The target is a nucleotidyltransferase domain-containing protein from a Planctomycetota bacterium, and the sequence shown may be just one domain of it.

Target sequence: MNPDPASLEIARSFVRRAASDVRVVEGYLFGSRARGAATEESDFDILLVSPDFEGVKPHKRPVPLFRHWDYSVSGLDLLCFTPEEFSRSRGMLSIVADVLPTAVPLHP

The starting design, a 94-residue minibinder: MIEYTVNVEKPNTTNGKTVYTVLFDSFDDDVDYAIIGILDVKTGKIRLRVYEGGKMREVDLEKEAEKYQKYADVALELIEKAKGEDKEYTVKIN

The site centres on a target helix carrying His59, Lys60, Pro62, Val63, Phe66 and Arg67, and on the loop after it, with Asp70, Tyr71 and Ser72. All structures and binding effects here are model predictions, not experimental findings.

## Round 1

Can a binder with aspartate 25 to serine and tyrosine 51 to phenylalanine out-bind the starting design? No, a tie is predicted. Phe51 gives up the hydrogen bond to the backbone of target His59 but still packs against His59, Pro62, Val63 and Phe66, so the ring probably matters more than the hydroxyl. Ser25 only grazes target Val63. The starting design remains the current lead.

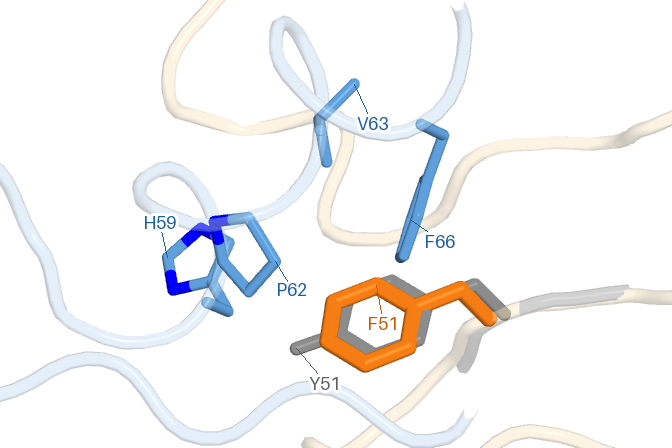
Tyrosine 51 to phenylalanine beside target His59, Pro62, Val63 and Phe66, with the old side chain gray, the new one orange and target residues blue. Only one of the repeated predictions is pictured each time, with dashes for its possible hydrogen bonds; the text goes by what most predictions agree on, which may be fewer bonds.

## Round 2

Is affinity likely to rise or fall with asparagine 7 to serine, glutamate 9 to arginine and asparagine 12 to serine? It is predicted to rise. Ser12 hydrogen-bonds to target Asp70 and Ser72, where asparagine only rested against Asp70. Arg9 trades a salt bridge with target Arg67 for hydrogen bonds to the backbone of Arg67 and Trp69, while Ser7 lets go of Arg67. The new bonds may outweigh the losses, and all three substitutions enter the current lead.

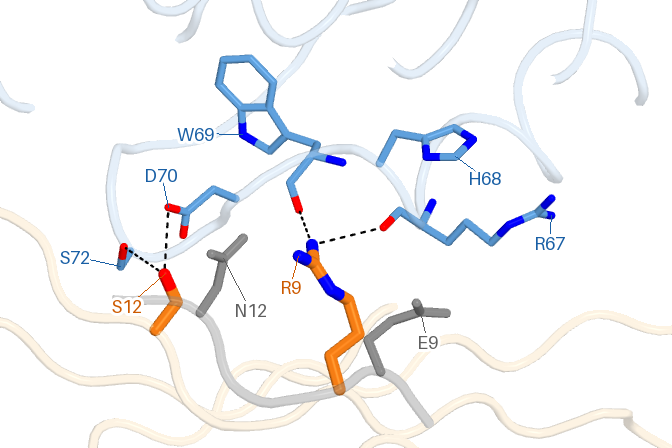
Glutamate 9 to arginine and asparagine 12 to serine, with target Arg67, Trp69, Asp70 and Ser72.

## Round 3

Do serine 26 to proline and tyrosine 33 to phenylalanine cost any binding? No, they bring a predicted gain. Pro26 keeps the backbone hydrogen bond to target Lys60, and neither residue at 33 makes steady contact. Nearby, binder Asp30 gains a salt bridge with target Lys57, and the backbones of binder Asp29 and Val31 bond to target His59. Proline's rigidity may help arrange this loop. Both substitutions are carried forward.

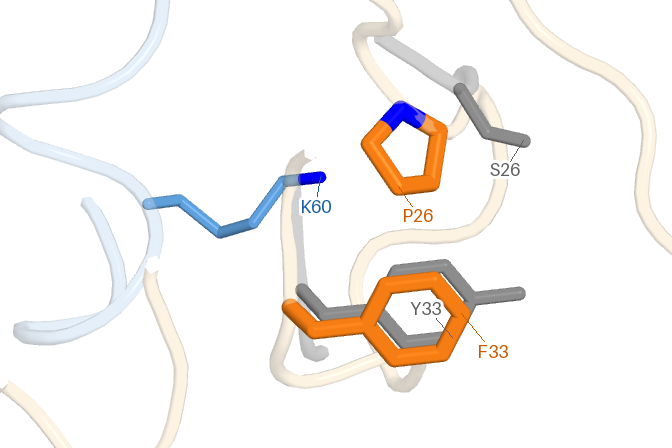
Serine 26 to proline and tyrosine 33 to phenylalanine, with target Lys60.

## Round 4

Do aspartate 30 to tyrosine and isoleucine 38 to proline improve binding? No, predicted binding is far worse, with no reliable placement on the target. Tyrosine lacks the charge that paired binder Asp30 with target Lys57. Proline, with no backbone NH, may disrupt the strand where Ile38 met target Tyr71. The current lead stands.

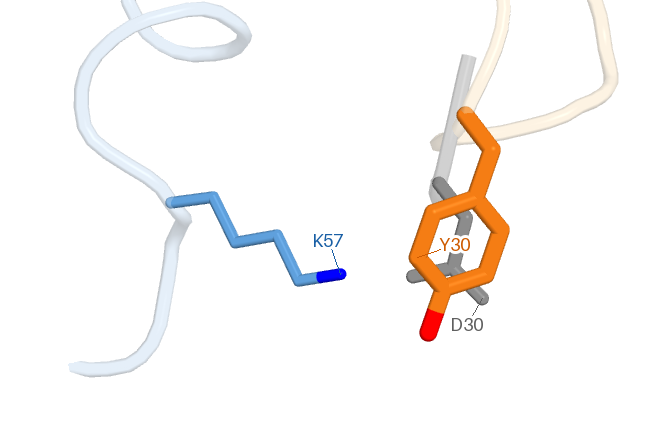
Aspartate 30 to tyrosine, with target Lys57.

## Round 5

If the binder carried serine 12 to asparagine and proline 26 to serine, would it bind more strongly? No, it is expected to weaken. Asn12 touches target Asp70 without serine's hydrogen bond. Ser26 still bonds to target Lys60, but the adjoining binder loop loses its links to target Lys57 and His59. Neither reversion is kept.

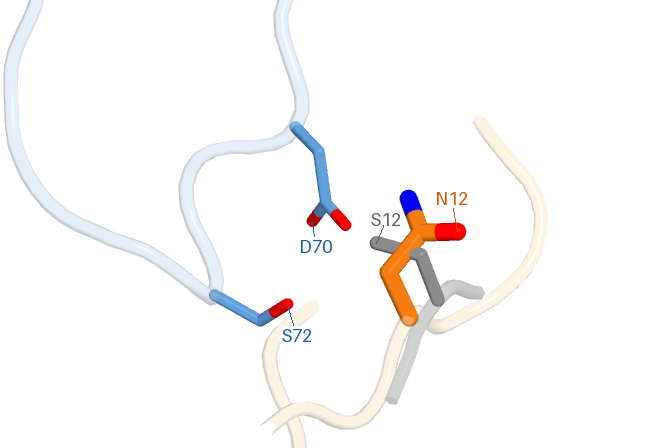
Serine 12 to asparagine, with target Asp70 and Ser72.

## Round 6

With threonine 14 to leucine and tyrosine 51 to serine, would binding suffer? Yes, severely in the prediction, and the binder shifts position. Thr14 bonded to target Ser72 through both backbone and side chain, whereas Leu14, lacking a hydroxyl, lies against target Arg17 and Asp70. Little Ser51 reaches target Phe66 but no longer Pro62 or Val63. Either loss could be responsible, and the current lead stays.

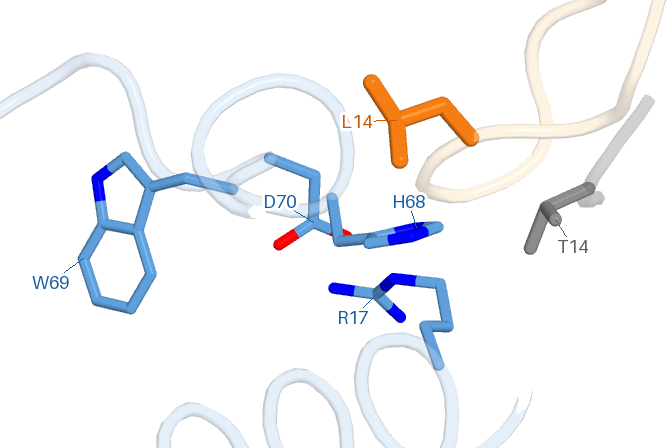
Threonine 14 to leucine near target Arg17 and Asp70, with the old binder laid onto the new pose.

## Round 7

Can the variant with serine 12 to asparagine and threonine 14 to isoleucine out-bind the current lead? No, it is predicted to fall short. Asn12 makes no steady contact, and Ile14 leaves target Ser72 and Val73 to rest on Asp70. Isoleucine is branched like threonine but has no hydroxyl, which suggests this polar loop prefers hydrogen-bonding partners. Both substitutions are dropped.

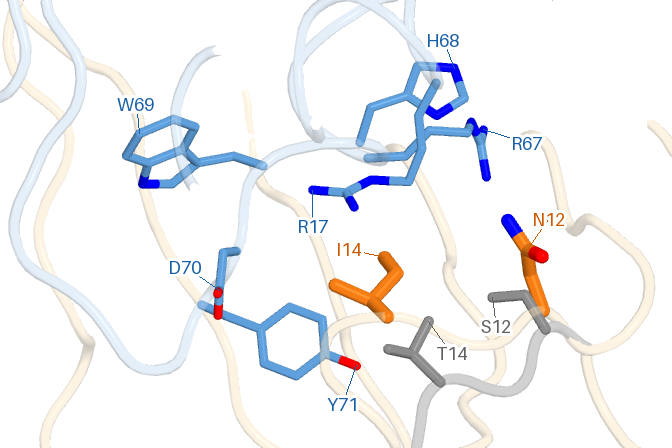
Threonine 14 to isoleucine and serine 12 to asparagine near target Asp70 and Tyr71, with the old binder laid onto the new pose.

## Round 8

Are serine 12 to lysine, threonine 21 to leucine and alanine 34 to tryptophan likely to gain or lose affinity? A large loss is predicted. Ala34 touched target Val63; Trp34 spreads over Pro62, Val63 and Phe66, apparently crowding out binder Tyr51, which loses Val63 and Phe66. Lys12 meets target Asp70 without a hydrogen bond, while Leu21 keeps contact with target Tyr71. None is adopted.

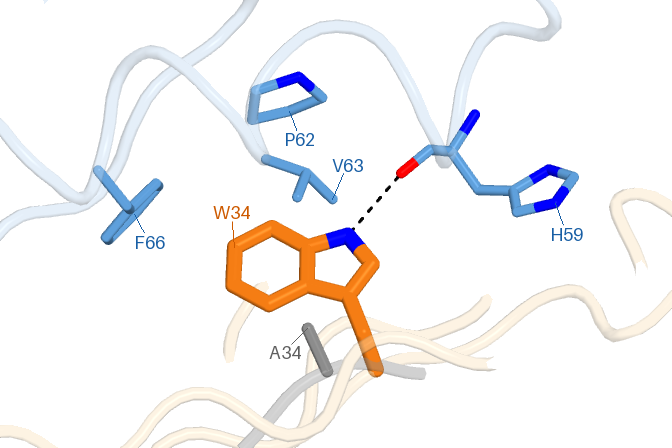
Alanine 34 to tryptophan, with target His59, Pro62, Val63 and Phe66.

## Round 9

Is there a cost to arginine 9 to lysine, aspartate 25 to tyrosine and aspartate 29 to proline? Yes, modelled binding drops. Tyr25 stays on target Val63 but forfeits a salt bridge that Asp25 makes with Lys60 in the current lead. Pro29 bonds through its backbone to target Lys60 instead of His59, and binder Asp30 loses target Lys57. Lys9's bond to the backbone of target Arg67 seemingly cannot compensate, so nothing is kept.

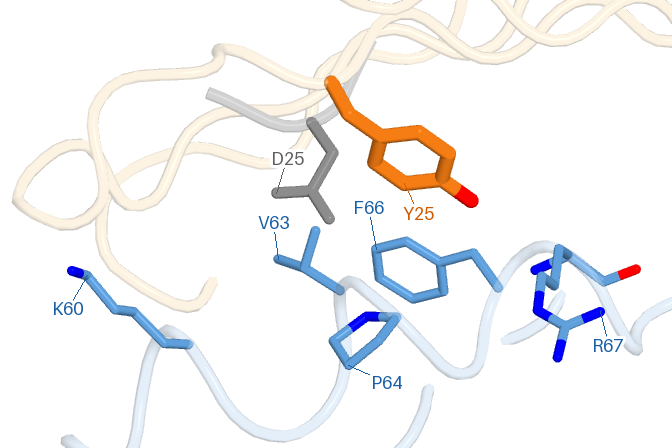
Aspartate 25 to tyrosine, with target Lys60 and Val63.

## Round 10

Do threonine 13 to asparagine and arginine 49 to glutamine improve binding? No, they are computed to be roughly neutral. Position 13 only brushes target Ser72 either way. Uncharged Gln49 loses the salt bridge with target Asp43, so that pairing seems dispensable. The current lead is unchanged.

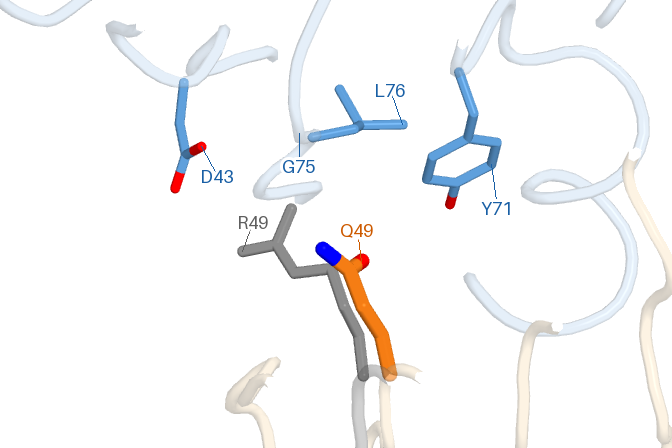
Arginine 49 to glutamine, with target Asp43 and Tyr71.

## Round 11

If the binder carried tyrosine 4 to phenylalanine and threonine 21 to serine, would binding strengthen? Yes, it is predicted to. Ser21 sits against target Tyr71 as threonine did, and position 4 has no steady target contact before or after. Some binder contacts with target His59 and Lys60 even disappear, so the contacts do not explain the gain. Both substitutions join the current lead.

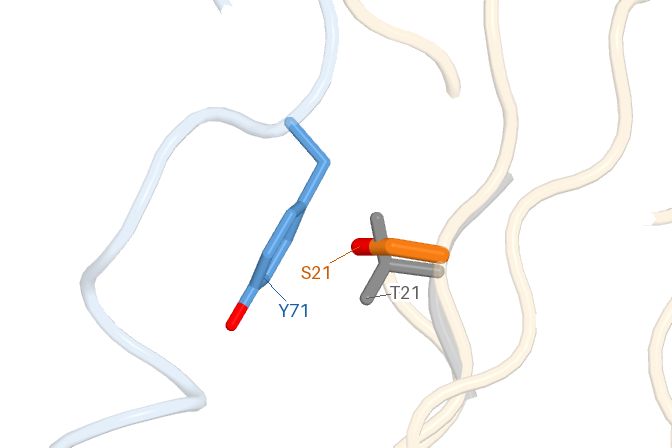
Threonine 21 to serine, with target Tyr71.

## Round 12

Would binding suffer from lysine 10 to glutamate, aspartate 25 to asparagine and isoleucine 93 to valine? No, it is expected to hold steady. Asn25, similar in shape to aspartate, keeps the contact with target Val63, and the other two positions make no lasting contact. The current lead is retained.

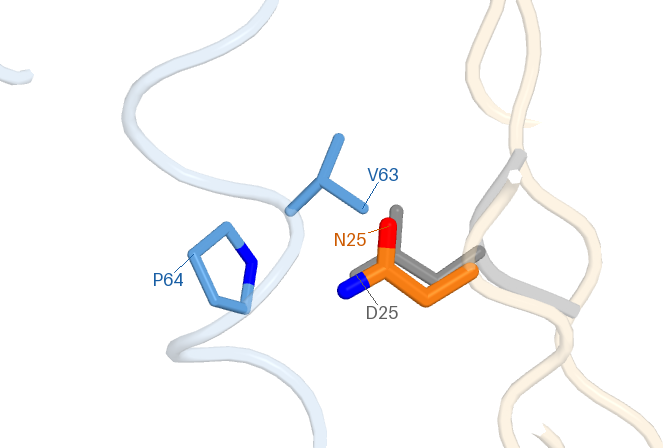
Aspartate 25 to asparagine, with target Val63 and Pro64.

## Round 13

Can aspartate 28 to lysine, aspartate 32 to proline and isoleucine 36 to tyrosine beat the current lead? No, the variant is predicted to fall far short. Lys28 loses the backbone bond to target Lys60, perhaps through charge repulsion, and Pro32 still only skims target His59. Tyr36 keeps target Phe66 and Tyr71 and bonds to the backbone of Leu76, but its bulk may unsettle the fit, since binder Ala34 loses target Val63. All three are discarded.

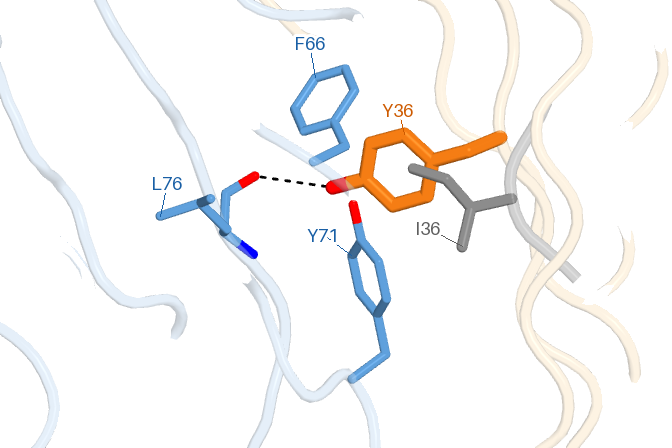
Isoleucine 36 to tyrosine, with target Phe66, Tyr71 and Leu76.

## Round 14

Is affinity likely to rise or fall with arginine 9 to lysine, serine 12 to asparagine and proline 26 to serine? Neither, as predicted affinity holds. Asn12 loses the hydrogen bonds to target Asp70 and Ser72, while Lys9 bonds to the backbone of target Arg67 and Ser26 to target Lys60. These may offset each other. The same two reversions fared worse in round 5, so their effect seems to depend on context. The current lead stays.

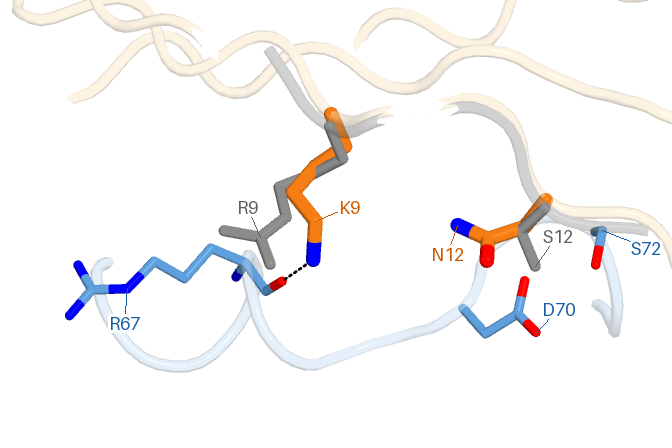
Arginine 9 to lysine and serine 12 to asparagine, with target Arg67, Asp70 and Ser72.

## Round 15

Do aspartate 29 to arginine, isoleucine 36 to leucine and tyrosine 51 to serine cost any binding? Yes, a great deal in the model. Ser51 bonds to the backbone of target His59 but abandons Pro62, Val63 and Phe66. Leu36 also loses Phe66, likely leaving this hydrophobic patch poorly covered. Arg29 moves its backbone bond from target His59 to Lys57. None is carried forward.

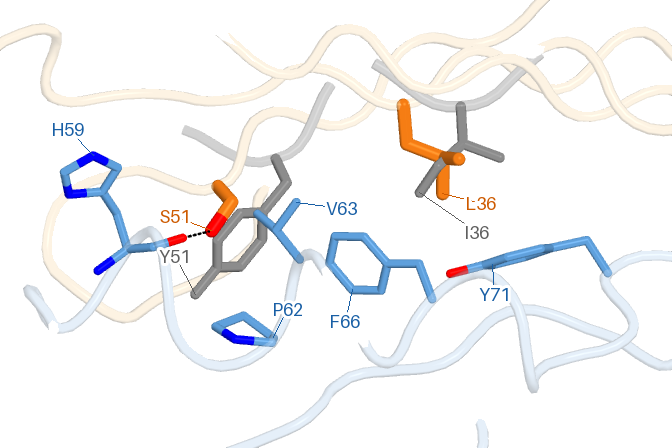
Tyrosine 51 to serine and isoleucine 36 to leucine, with target Pro62, Val63, Phe66 and Tyr71.

## Round 16

Do threonine 13 to valine, leucine 23 to lysine and tyrosine 51 to glutamate improve binding? No, the prediction is far worse and yields no trustworthy bound arrangement. Leu23 lay against target Phe66 and Arg67, and Tyr51 against Pro62, Val63 and Phe66. Charges are probably costly to bury there, whereas Thr13 hardly met the target. The current lead stands.

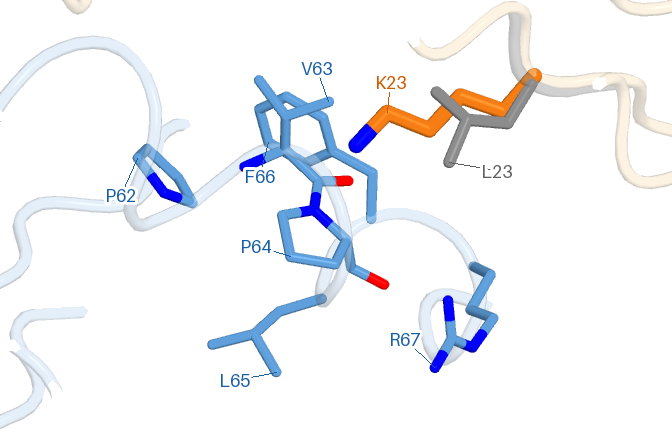
Leucine 23 to lysine near target Phe66 and Arg67, with the variant laid onto the earlier design's pose.

## Round 17

With aspartate 25 to valine, aspartate 29 to tyrosine and tyrosine 51 to valine, would binding get stronger? No, it is predicted to weaken sharply. Val25 keeps target Val63, and Tyr29 swaps target His59 for Lys57 and Lys60. Val51 touches target Phe66 but loses Pro62 and Val63, suggesting that hydrophobicity without a ring's reach is insufficient. These substitutions are left behind.

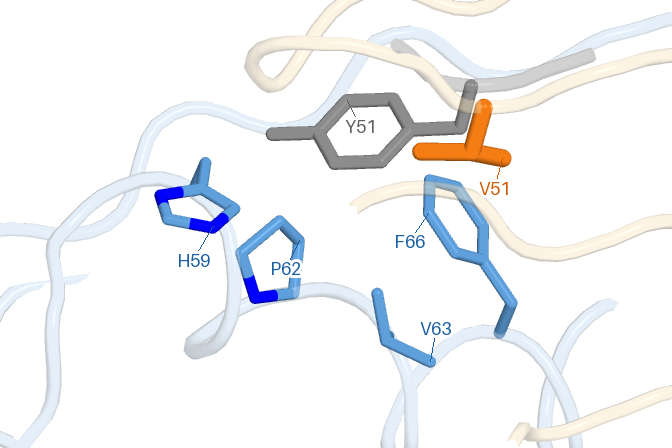
Tyrosine 51 to valine, with target Pro62, Val63 and Phe66.

## Round 18

If aspartate 25 to asparagine and glutamate 62 to lysine were introduced, would binding suffer? No, computed binding stays about level. Asn25 again rests on target Val63, and binder position 62 has no steady target contact with either charge. The current lead is kept.

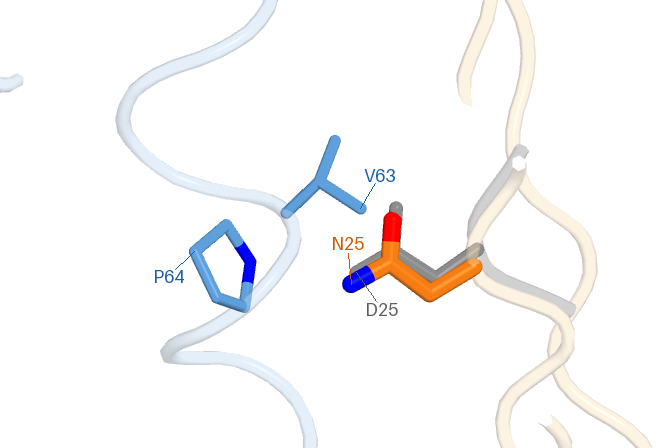
Aspartate 25 to asparagine, with target Val63 and Pro64.

## What the predictions favor

The best design comes from round 11 and carries Phe4, Ser7, Arg9, Ser12, Ser21, Pro26 and Phe33. Its interface is confidently modelled, and its predicted binding is far better than at the start.

Final sequence: MIEFTVSVRKPSTTNGKTVYSVLFDPFDDDVDFAIIGILDVKTGKIRLRVYEGGKMREVDLEKEAEKYQKYADVALELIEKAKGEDKEYTVKIN

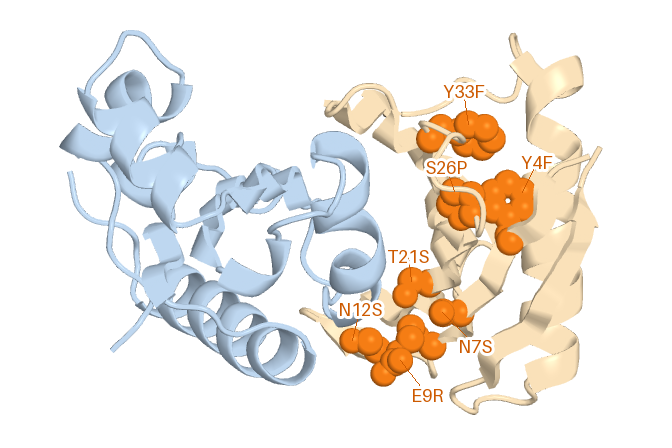
The final complex, with the target pale blue, the binder pale orange and side chains that differ from the start as orange spheres.

Substitutions always come in groups here, so preferences at single positions are inferences. The predictions favor hydrophobic cover for target Pro62, Val63, Phe66 and Tyr71: an aromatic ring at binder position 51, supported by Leu23, Ile36, Ile38 and a small Ala34. Along the target's Asp70 to Ser72 loop, they favor small hydroxyl-bearing side chains at binder positions 12, 14 and 21. Facing the target's positive Lys57 and Lys60, they favor keeping the binder's acidic loop, Asp28 to Asp30.

Binder Arg49 appears replaceable, and position 25 accepts serine or asparagine. The predictions argue against shrinking or charging position 51, putting a charge at 23, adding bulk at 34 or 36, making 14 hydrophobic, or placing proline in the strand at 38.